Side-chain substitutions in a minibinder against V-type ATP synthase subunit D

The target was subunit D of the V-type ATP synthase from Acholeplasmataceae, or possibly one domain of it.

Target sequence: MSKSQINPTRMELIKLKNKLKMSIRGHKLLKDKQDELVHTFIKLVYETRNKRVEVDQLFSDALTVFNDMKEQMALAPIYEMLMIPSSNLNIKYAYKSIMTVEIPKIDLNINISNEQTYSDITSPIEIDTVKDKMNLVFPKLIELSEMEQSINLLSEEIAKTRRRVNVIENIMIPELKEDIKRITMKLEDNERSNTVRIMKSKDIVLEKIAKEREKRNQKNSD

The starting design was a 93-residue helical minibinder: SVSAKQVLEVFEFAVENGVSPYVLRRLIFLIFVQLIADDDDDDDDDEEIEKKLDKAVEKLLDKLKKEGDDEEYEKIKKLYEQAKEVYHFFKNR

Folding the sequences together gives this model.
Amino acid sequence: MSKSQINPTRMELIKLKNKLKMSIRGHKLLKDKQDELVHTFIKLVYETRNKRVEVDQLFSDALTVFNDMKEQMALAPIYEMLMIPSSNLNIKYAYKSIMTVEIPKIDLNINISNEQTYSDITSPIEIDTVKDKMNLVFPKLIELSEMEQSINLLSEEIAKTRRRVNVIENIMIPELKEDIKRITMKLEDNERSNTVRIMKSKDIVLEKIAKEREKRNQKNSD
Amino acid sequence: SVSAKQVLEVFEFAVENGVSPYVLRRLIFLIFVQLIADDDDDDDDDEEIEKKLDKAVEKLLDKLKKEGDDEEYEKIKKLYEQAKEVYHFFKNR
């Protein structure tokens, strides 16, 4: 069996340095992923906002026709809930999910009808017109639903990635650096002790040589 | 052509996946527009759609309550109740 005297502390130092290198590399990769996810998220939020503007315009047209159908004021709450409060689109849900993205306030010029017409509120032609307009809106609402689901998934992944980066950056890497420093100092102390021991051994040998020379010189003079 | 059942399926998907109240309110409105406009004569289908919508809206309201979004909770509740009254008004004509 080969006698390989590997210093356990030196082996431990190599392992820790390698682990530190891997942790730094992993940290960089996670930061790059985080940046990519954030950029994708921001782009998607703006696209969603633009789609909402398009939907609001189509909905305004449909609600104008629907409002002409009203016979009683019972329709006013529906109009209020969909048109007047929602003319300022609020992407509050997306902002809440990110916490770090400042979402621009959306100000839409919605031409809510100021037309005064005598209309038959229960006309079958008017409800068919509303249905036709809503058929144009429905695919866009599907797109919005899918975009918002993607935003939710990205938000969760961003939060997950941020937590992992935080642990590596604030806990793992500092602990590894401190451990490496401690072991490095132990190795330096061991090297100093070994050097002193070797020097003392040399001094003993040199002293023996000098004593043998003294004995020989005294013997010859005589 | 879009049916109330199709819009309901999208609504159920949207509620489960955390889609914004902006989209959800419009989907509720669309469902009732299609129910009013679609006179295709199967009252059992309409009743089933209304039952499913009741469940989905209740699920949404529970989510909003847990999140503490009282403003949107009241908006959705009021919208749904009013749209339902309008639907029944047209249905009883």

The site on the target was mainly helical. Its hydrophobic surface included Phe59, Phe66, Leu82, Met134, Phe138 and Leu141, bordered by polar residues such as Arg52, Asp56, Glu148 and Gln149. The binder laid helix 2 along this surface, with helices 1 and 4 making further contacts. All structures and effects described here were computed, by predicting each complex and evaluating its interface, and none was measured. Each round altered the best design so far, called the reference, and was compared with it.

1. The substitutions L30M and A83L made predicted binding stronger. In helix 2, binder Leu30 had rested against target Met134 and Phe138; methionine kept both contacts and also reached Val137, perhaps because its unbranched chain could extend farther between them. Position 83, in helix 4, only grazed target Ile78 as either alanine or leucine. The contacts pointed toward Met30, but neither substitution was tested alone. Both were carried into the new reference.

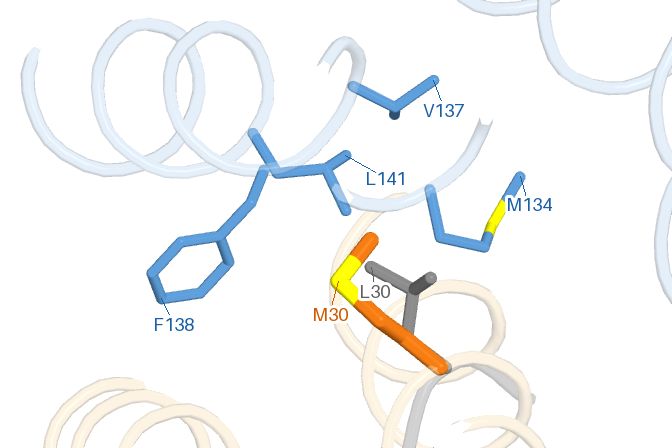
L30M is shown with the old side chain in gray, the new one in orange, and target Met134, Val137, Phe138 and Leu141 in blue. These views use one predicted model apiece and draw its polar contacts as dashes; only those that persist from model to model count as bonds in the text.

2. With Y22L, R25Q and L83V, the modelled interface deteriorated severely, and the binder could no longer be placed reliably. Binder Tyr22, in helix 2, had lain against target Arg52, Val55 and Asp56, hydrogen bonding to Asp56 and the backbone of Arg52. A leucine side chain can form neither bond. Nearby, binder Arg25 had bonded to the backbone of target Met81, whereas Leu83 had made little contact, so the helix 2 changes were the likelier causes. The reference was retained.

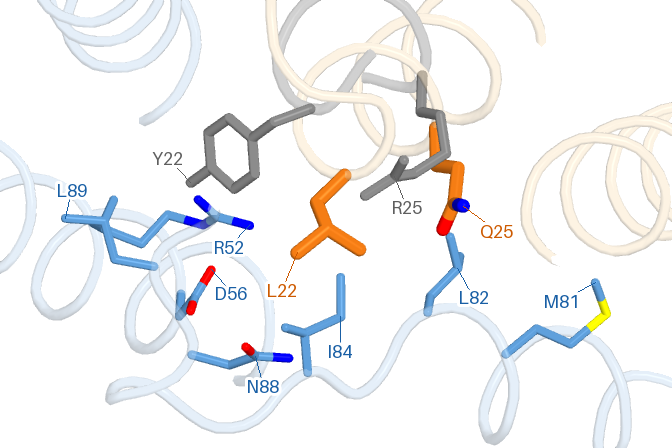
Y22L and R25Q are shown with target residues including Arg52, Asp56, Met81 and Leu82.

3. Combining N17Q, K78R and E85H left computed binding about the same. Binder Asn17, in helix 1, had hydrogen bonded to target Gln149, which the longer glutamine merely brushed. Positions 78 and 85, in helix 4, stayed at the fringe of the interface. Binder Gly18 and Ser20 lost hydrogen bonds while Val23 and Met30 gained packing, and these changes may have offset one another. The substitutions were not kept.

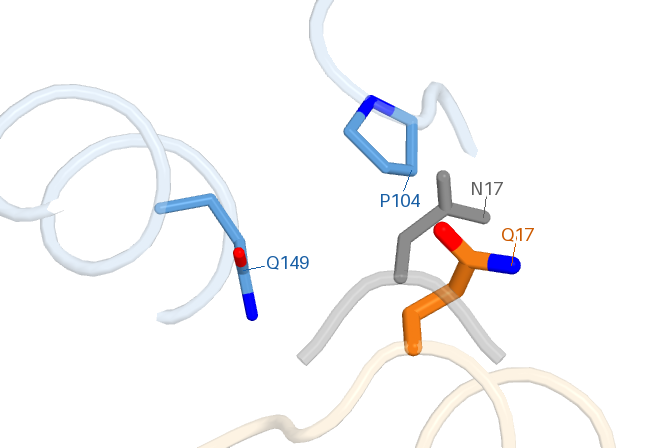
N17Q is shown beside target Pro104 and Gln149.

4. R26Q, D38G and E71Q were together expected to reduce affinity greatly. Binder Arg26, in helix 2, had lain against target Phe59, Leu82 and Leu141 while forming a salt bridge with Asp56 and a hydrogen bond to the Leu82 backbone. The shorter, neutral glutamine kept only the contacts with Phe59 and Leu141. Binder Asp38, in a loop, and Glu71, in helix 4, had made little or no contact, which suggested that losing arginine's polar interactions was the main cost. The reference stood.

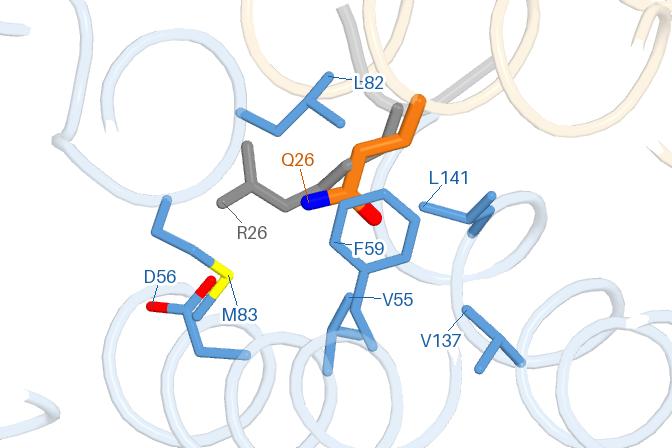
R26Q is shown among target residues including Asp56, Phe59, Leu82 and Leu141.

5. Predicted binding was far weaker with R26Q, F29W and V33P, all in helix 2, and no dependable complex emerged. Binder Phe29 had nestled among target Phe59, Leu63, Phe66, Leu82 and Met134, where tryptophan may have been too bulky. Binder Val33 had touched target Ile127, Val130 and Lys131, and proline, which lacks a backbone amide hydrogen, could have distorted the helix there. With Arg26 also gone, the causes could not be separated, and the variant was discarded.

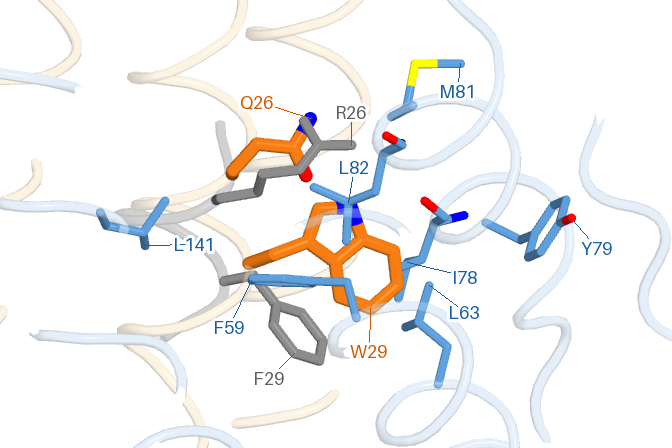
F29W and R26Q, laid onto the earlier design's pose, are shown near target Phe59, Leu63, Leu82 and Leu141.

6. The pair V2I and F29T sent computed binding sharply down, leaving the binder's position uncertain. Binder Val2, in the N-terminal loop, had contacted target Asn135 and Phe138, and isoleucine was a conservative replacement. Threonine at position 29 was a larger departure, placing a small polar group where an aromatic ring had met hydrophobic target residues. An underfilled pocket was a plausible explanation. Neither substitution was adopted.

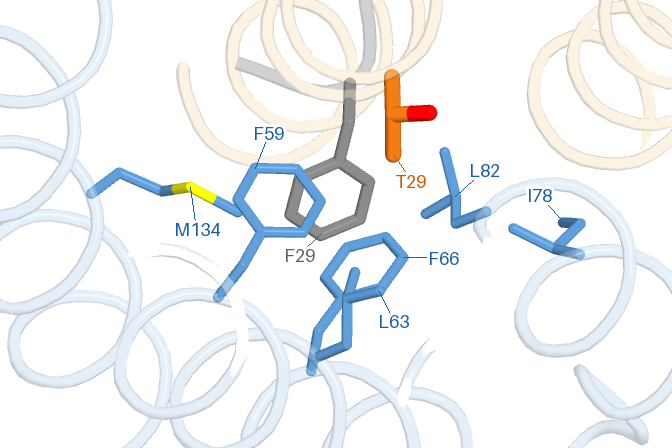
F29T is shown with target Phe59, Leu63, Phe66, Ile78, Leu82 and Met134.

7. N17T, P21N and F90L were expected to hurt binding badly. Threonine at binder position 17 lost the hydrogen bond to target Gln149, and the smaller leucine at position 90, in helix 4, scarcely reached target Met69, on which phenylalanine had rested. Position 21 made no lasting contact in either form, although proline may have shaped the start of helix 2. Since the Gln149 bond had been lost without penalty in round 3, the contacts did not fully explain so large a drop. The reference was unchanged.

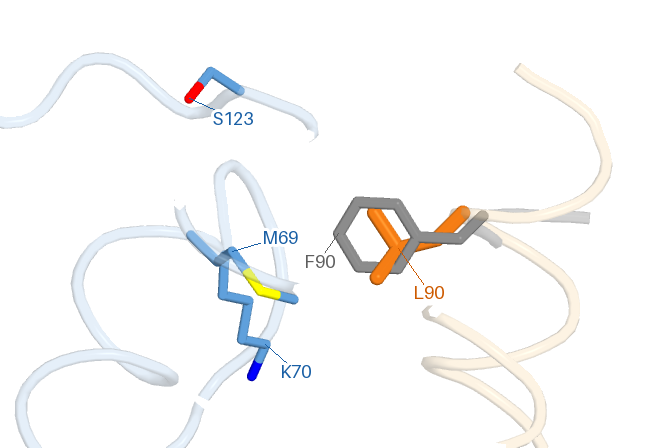
F90L is shown near target Met69, Lys70 and Ser123.

8. After V7D and R26Y, the modelled interface deteriorated greatly, and no reliable binding arrangement was found. Binder Val7, in helix 1, had leaned on target Phe138, a poor neighbor for a charged aspartate. Tyrosine at position 26 offered bulk but could not form arginine's salt bridge with target Asp56. Either change could have been responsible, and both were dropped.

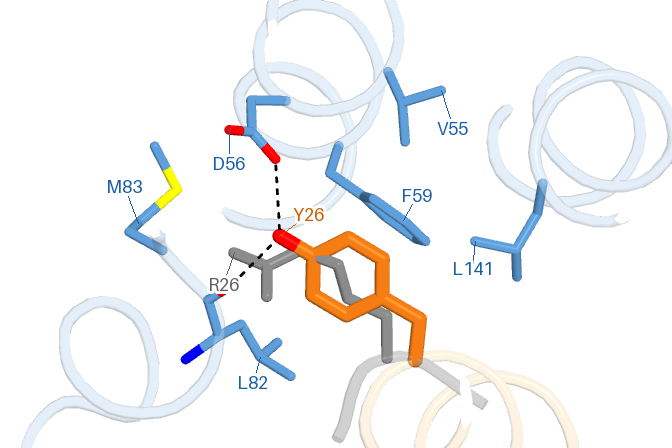
R26Y is shown with target residues including Asp56, Phe59, Leu82 and Leu141.

9. The set V2G, R26E and F89I made predicted binding much weaker, again without a trustworthy complex. Glutamate reversed the charge at binder position 26 and would probably have repelled target Asp56. Glycine removed the side chain that had met target Asn135 and Phe138, while isoleucine replaced a helix 4 ring that had lain on target Met73. All of these may have contributed, and the reference remained.

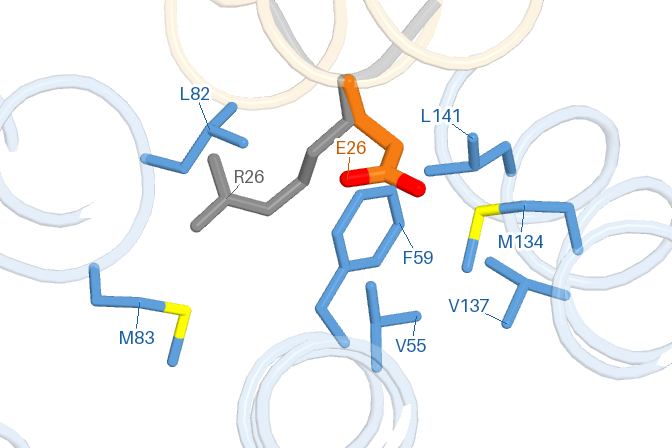
R26E, laid onto the earlier design's pose, is shown near target Val55, Phe59, Leu82 and Leu141.

10. Computed binding went down steeply with Y22N, E72I and R93M. Asparagine at binder position 22, though polar, only skimmed target Arg52 and Asp56, apparently too short to reproduce tyrosine's packing and hydrogen bonds. In helix 4, isoleucine at position 72 gave up glutamate's hydrogen bond to target Ser86. The binder's terminal residue 93 had no consistent contact before or after. The variant was set aside.

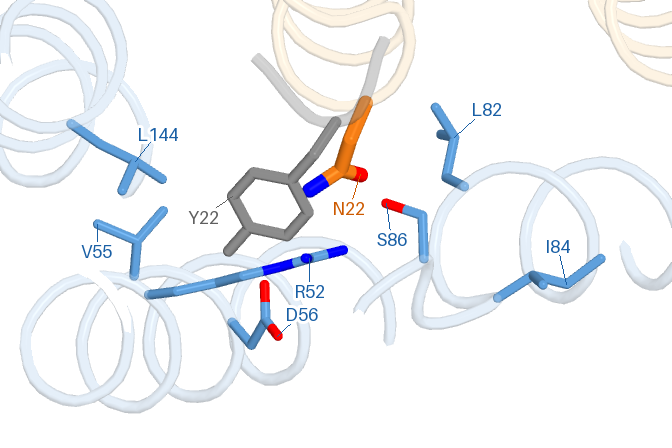
Y22N is shown with target residues including Arg52, Val55, Asp56 and Ser86.

11. V23P, D38E and E85Q were expected to reduce affinity drastically, and the binder had no well-defined placement. Binder Val23 had touched target Leu144 from a stretch of helix 2 between Tyr22 and Arg26, so proline there may have disturbed both neighbors. Binder Asp38 and Glu85 had only grazed target Lys131 and Met73, respectively, and were less likely causes. Nothing was carried forward.

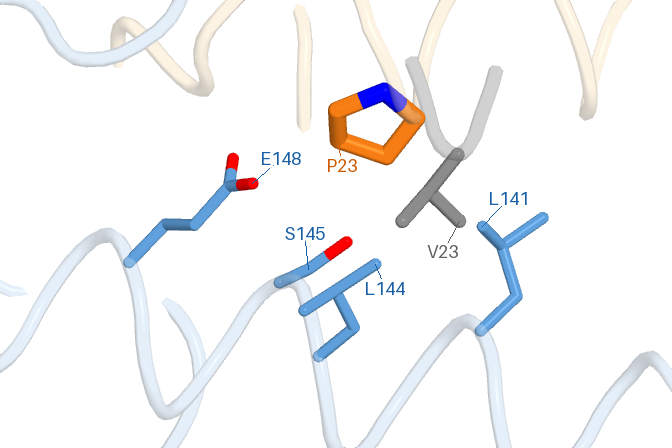
V23P is shown beside target Leu141, Leu144, Ser145 and Glu148.

12. With V19L, L27F and Q34F, the modelled interface improved. In the binder loop before helix 2, Leu19 kept valine's contact with target Ser145 and extended to Glu148 and Gln149. Within helix 2, Phe27 added target Phe138 and Ile142 to the existing Leu141 contact, and Phe34 added target Met134 and Asn135 to Lys131. Binder Gly18 lost its backbone hydrogen bond to target Asn152, but the larger nonpolar side chains apparently covered enough surface to outweigh this. Their individual shares were unknown, and all three entered the new reference.

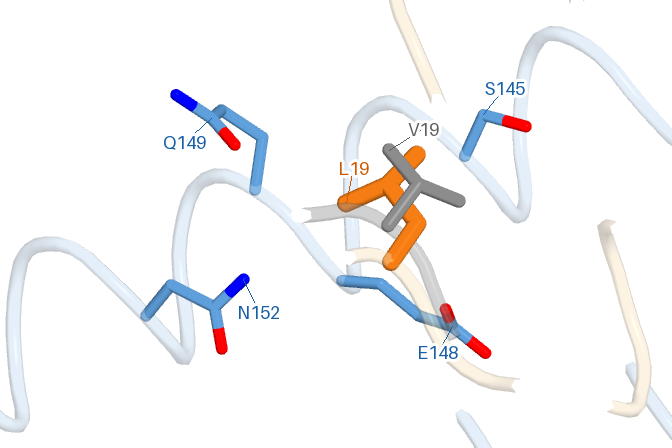
V19L is shown with target Ser145, Glu148, Gln149 and Asn152.

13. M30F and E71I gave far weaker predicted binding. Phenylalanine at binder position 30 kept methionine's contacts and added target Leu141, yet binder Tyr22 and Val33 each lost some packing, so the rigid ring may have shifted helix 2. In this reference, binder Glu71 lay against the target loop at Ser86 and Ser87 and hydrogen bonded to Ser87; isoleucine lost all of this. Crowding, the missing polar bonds or both could have accounted for the result, and neither substitution was kept.

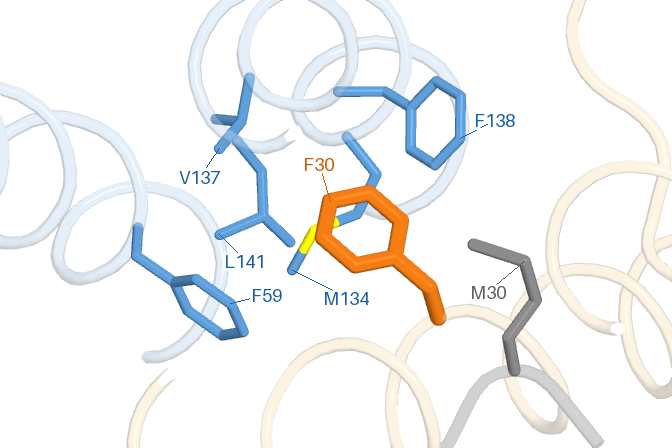
M30F is shown among target Phe59, Met134, Val137, Phe138 and Leu141.

14. F13K and K78E made no appreciable difference to computed binding. Binder position 13, in helix 1, had no regular contact with the target in either form. Position 78 rested on target Met81 as both lysine and glutamate, suggesting that this contact used the aliphatic part of the side chain and cared little about charge. Binder Asn17 again lost its bond to target Gln149 without evident cost. The reference stayed in place.

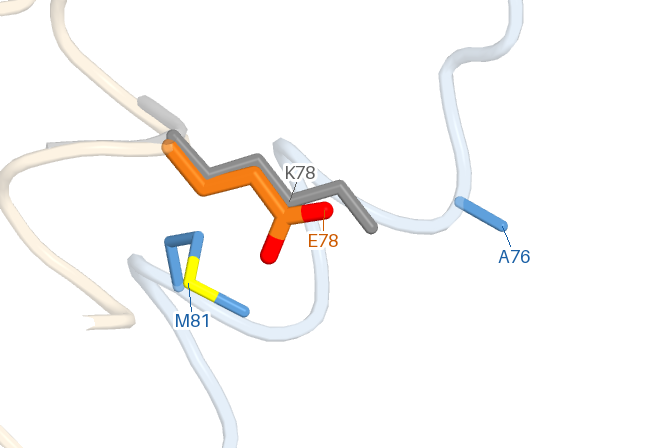
K78E is shown near target Ala76 and Met81.

15. Predicted binding held roughly steady with S3T, V23I and Q82E. Isoleucine at binder position 23 extended valine's contact with target Leu144 to Ser145 and Glu148. In helix 4, Glu82 lost glutamine's packing against target Ala76, while loop position 3 made no stable contact. Hydrogen bonds from binder Asn17 to target Asn152 and from binder Arg25 to target Met81 also disappeared, possibly cancelling the added packing. The variant did not replace the reference.

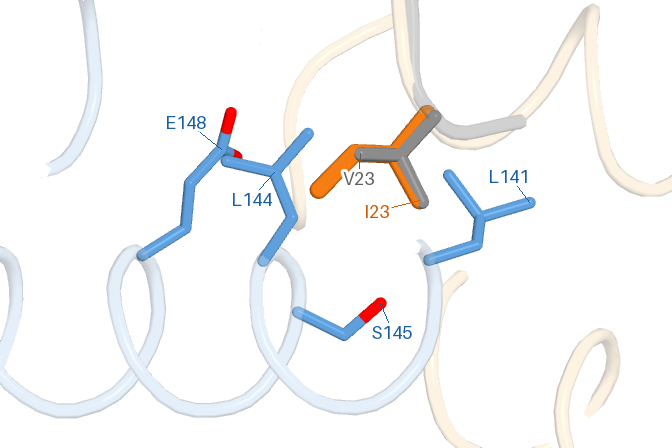
V23I is shown with target Leu141, Leu144, Ser145 and Glu148.

16. Y22E together with V86I was expected to hurt binding. Glutamate at binder position 22 lost tyrosine's hydrogen bonds and packing and only brushed target Ile84 and Pro85, perhaps repelled by Asp56. In helix 4, Ile86 kept valine's contacts with target Phe66 and Met73 and added Lys70 and Leu75. Any benefit from this was evidently insufficient, and the pair was rejected.

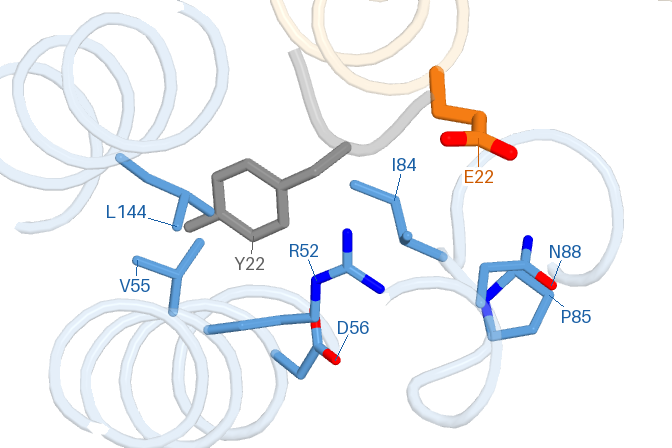
Y22E is shown with target residues including Arg52, Asp56, Ile84 and Pro85.

17. Computed binding went down with L19S, R26A and M30I. Binder Ser19 traded leucine's broad packing for a hydrogen bond to target Ser145. Binder Ala26 still touched target Phe59 and Leu141 but lost the Asp56 salt bridge and the bond to the Leu82 backbone, and the branched Ile30 no longer reached target Val137 or Phe138. Each loss may have mattered. The decline was milder than in other rounds that replaced Arg26, a difference the contacts did not explain. The reference was retained.

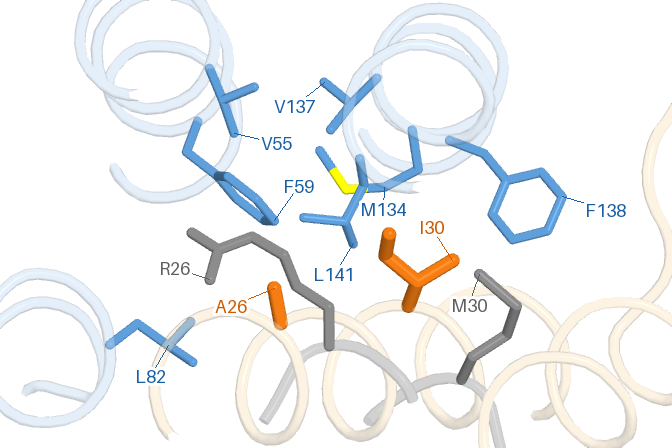
R26A and M30I are shown with target residues including Phe59, Leu82, Met134, Val137 and Phe138.

The best design overall came from round 12 and carried V19L, L27F, L30M, Q34F and A83L. Its interface was modelled with confidence, and its predicted binding was far stronger than that of the starting design.

Final sequence: SVSAKQVLEVFEFAVENGLSPYVLRRFIFMIFVFLIADDDDDDDDDEEIEKKLDKAVEKLLDKLKKEGDDEEYEKIKKLYEQLKEVYHFFKNR

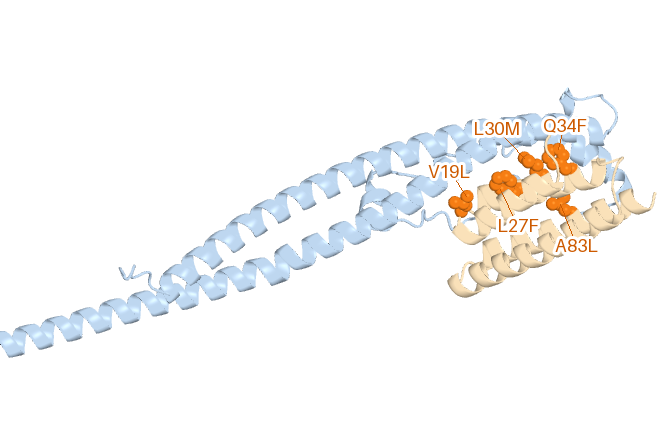
The final complex is shown with the target in pale blue, the binder in pale orange, and the side chains that differ from the start as orange spheres.

Against this target, the predictions favored a binder whose helix 2 combined polar anchors with a broad hydrophobic face. Binder Tyr22 supplied a ring and hydrogen bonds at target Arg52 and Asp56, and binder Arg26 supplied a long, positive side chain reaching Asp56 and the Leu82 backbone. Every variant that replaced either had weaker predicted binding, although always alongside other substitutions. The favored hydrophobic face had binder Phe29 among target Phe59, Leu63 and Phe66, a flexible Met30 by target Val137, and large nonpolar side chains at binder positions 19, 27 and 34. Helix 4 added Glu71 and Glu72 for hydrogen bonds to the target's Ser86 and Ser87 loop, and Phe89 and Phe90 against target methionines.

The predictions disfavored combinations that put proline at binder position 23 or 33, a negative charge at 7, 22 or 26, a much smaller or larger residue at 29, or a ring at 30. Peripheral binder positions such as 3, 13 and 78 appeared to tolerate change.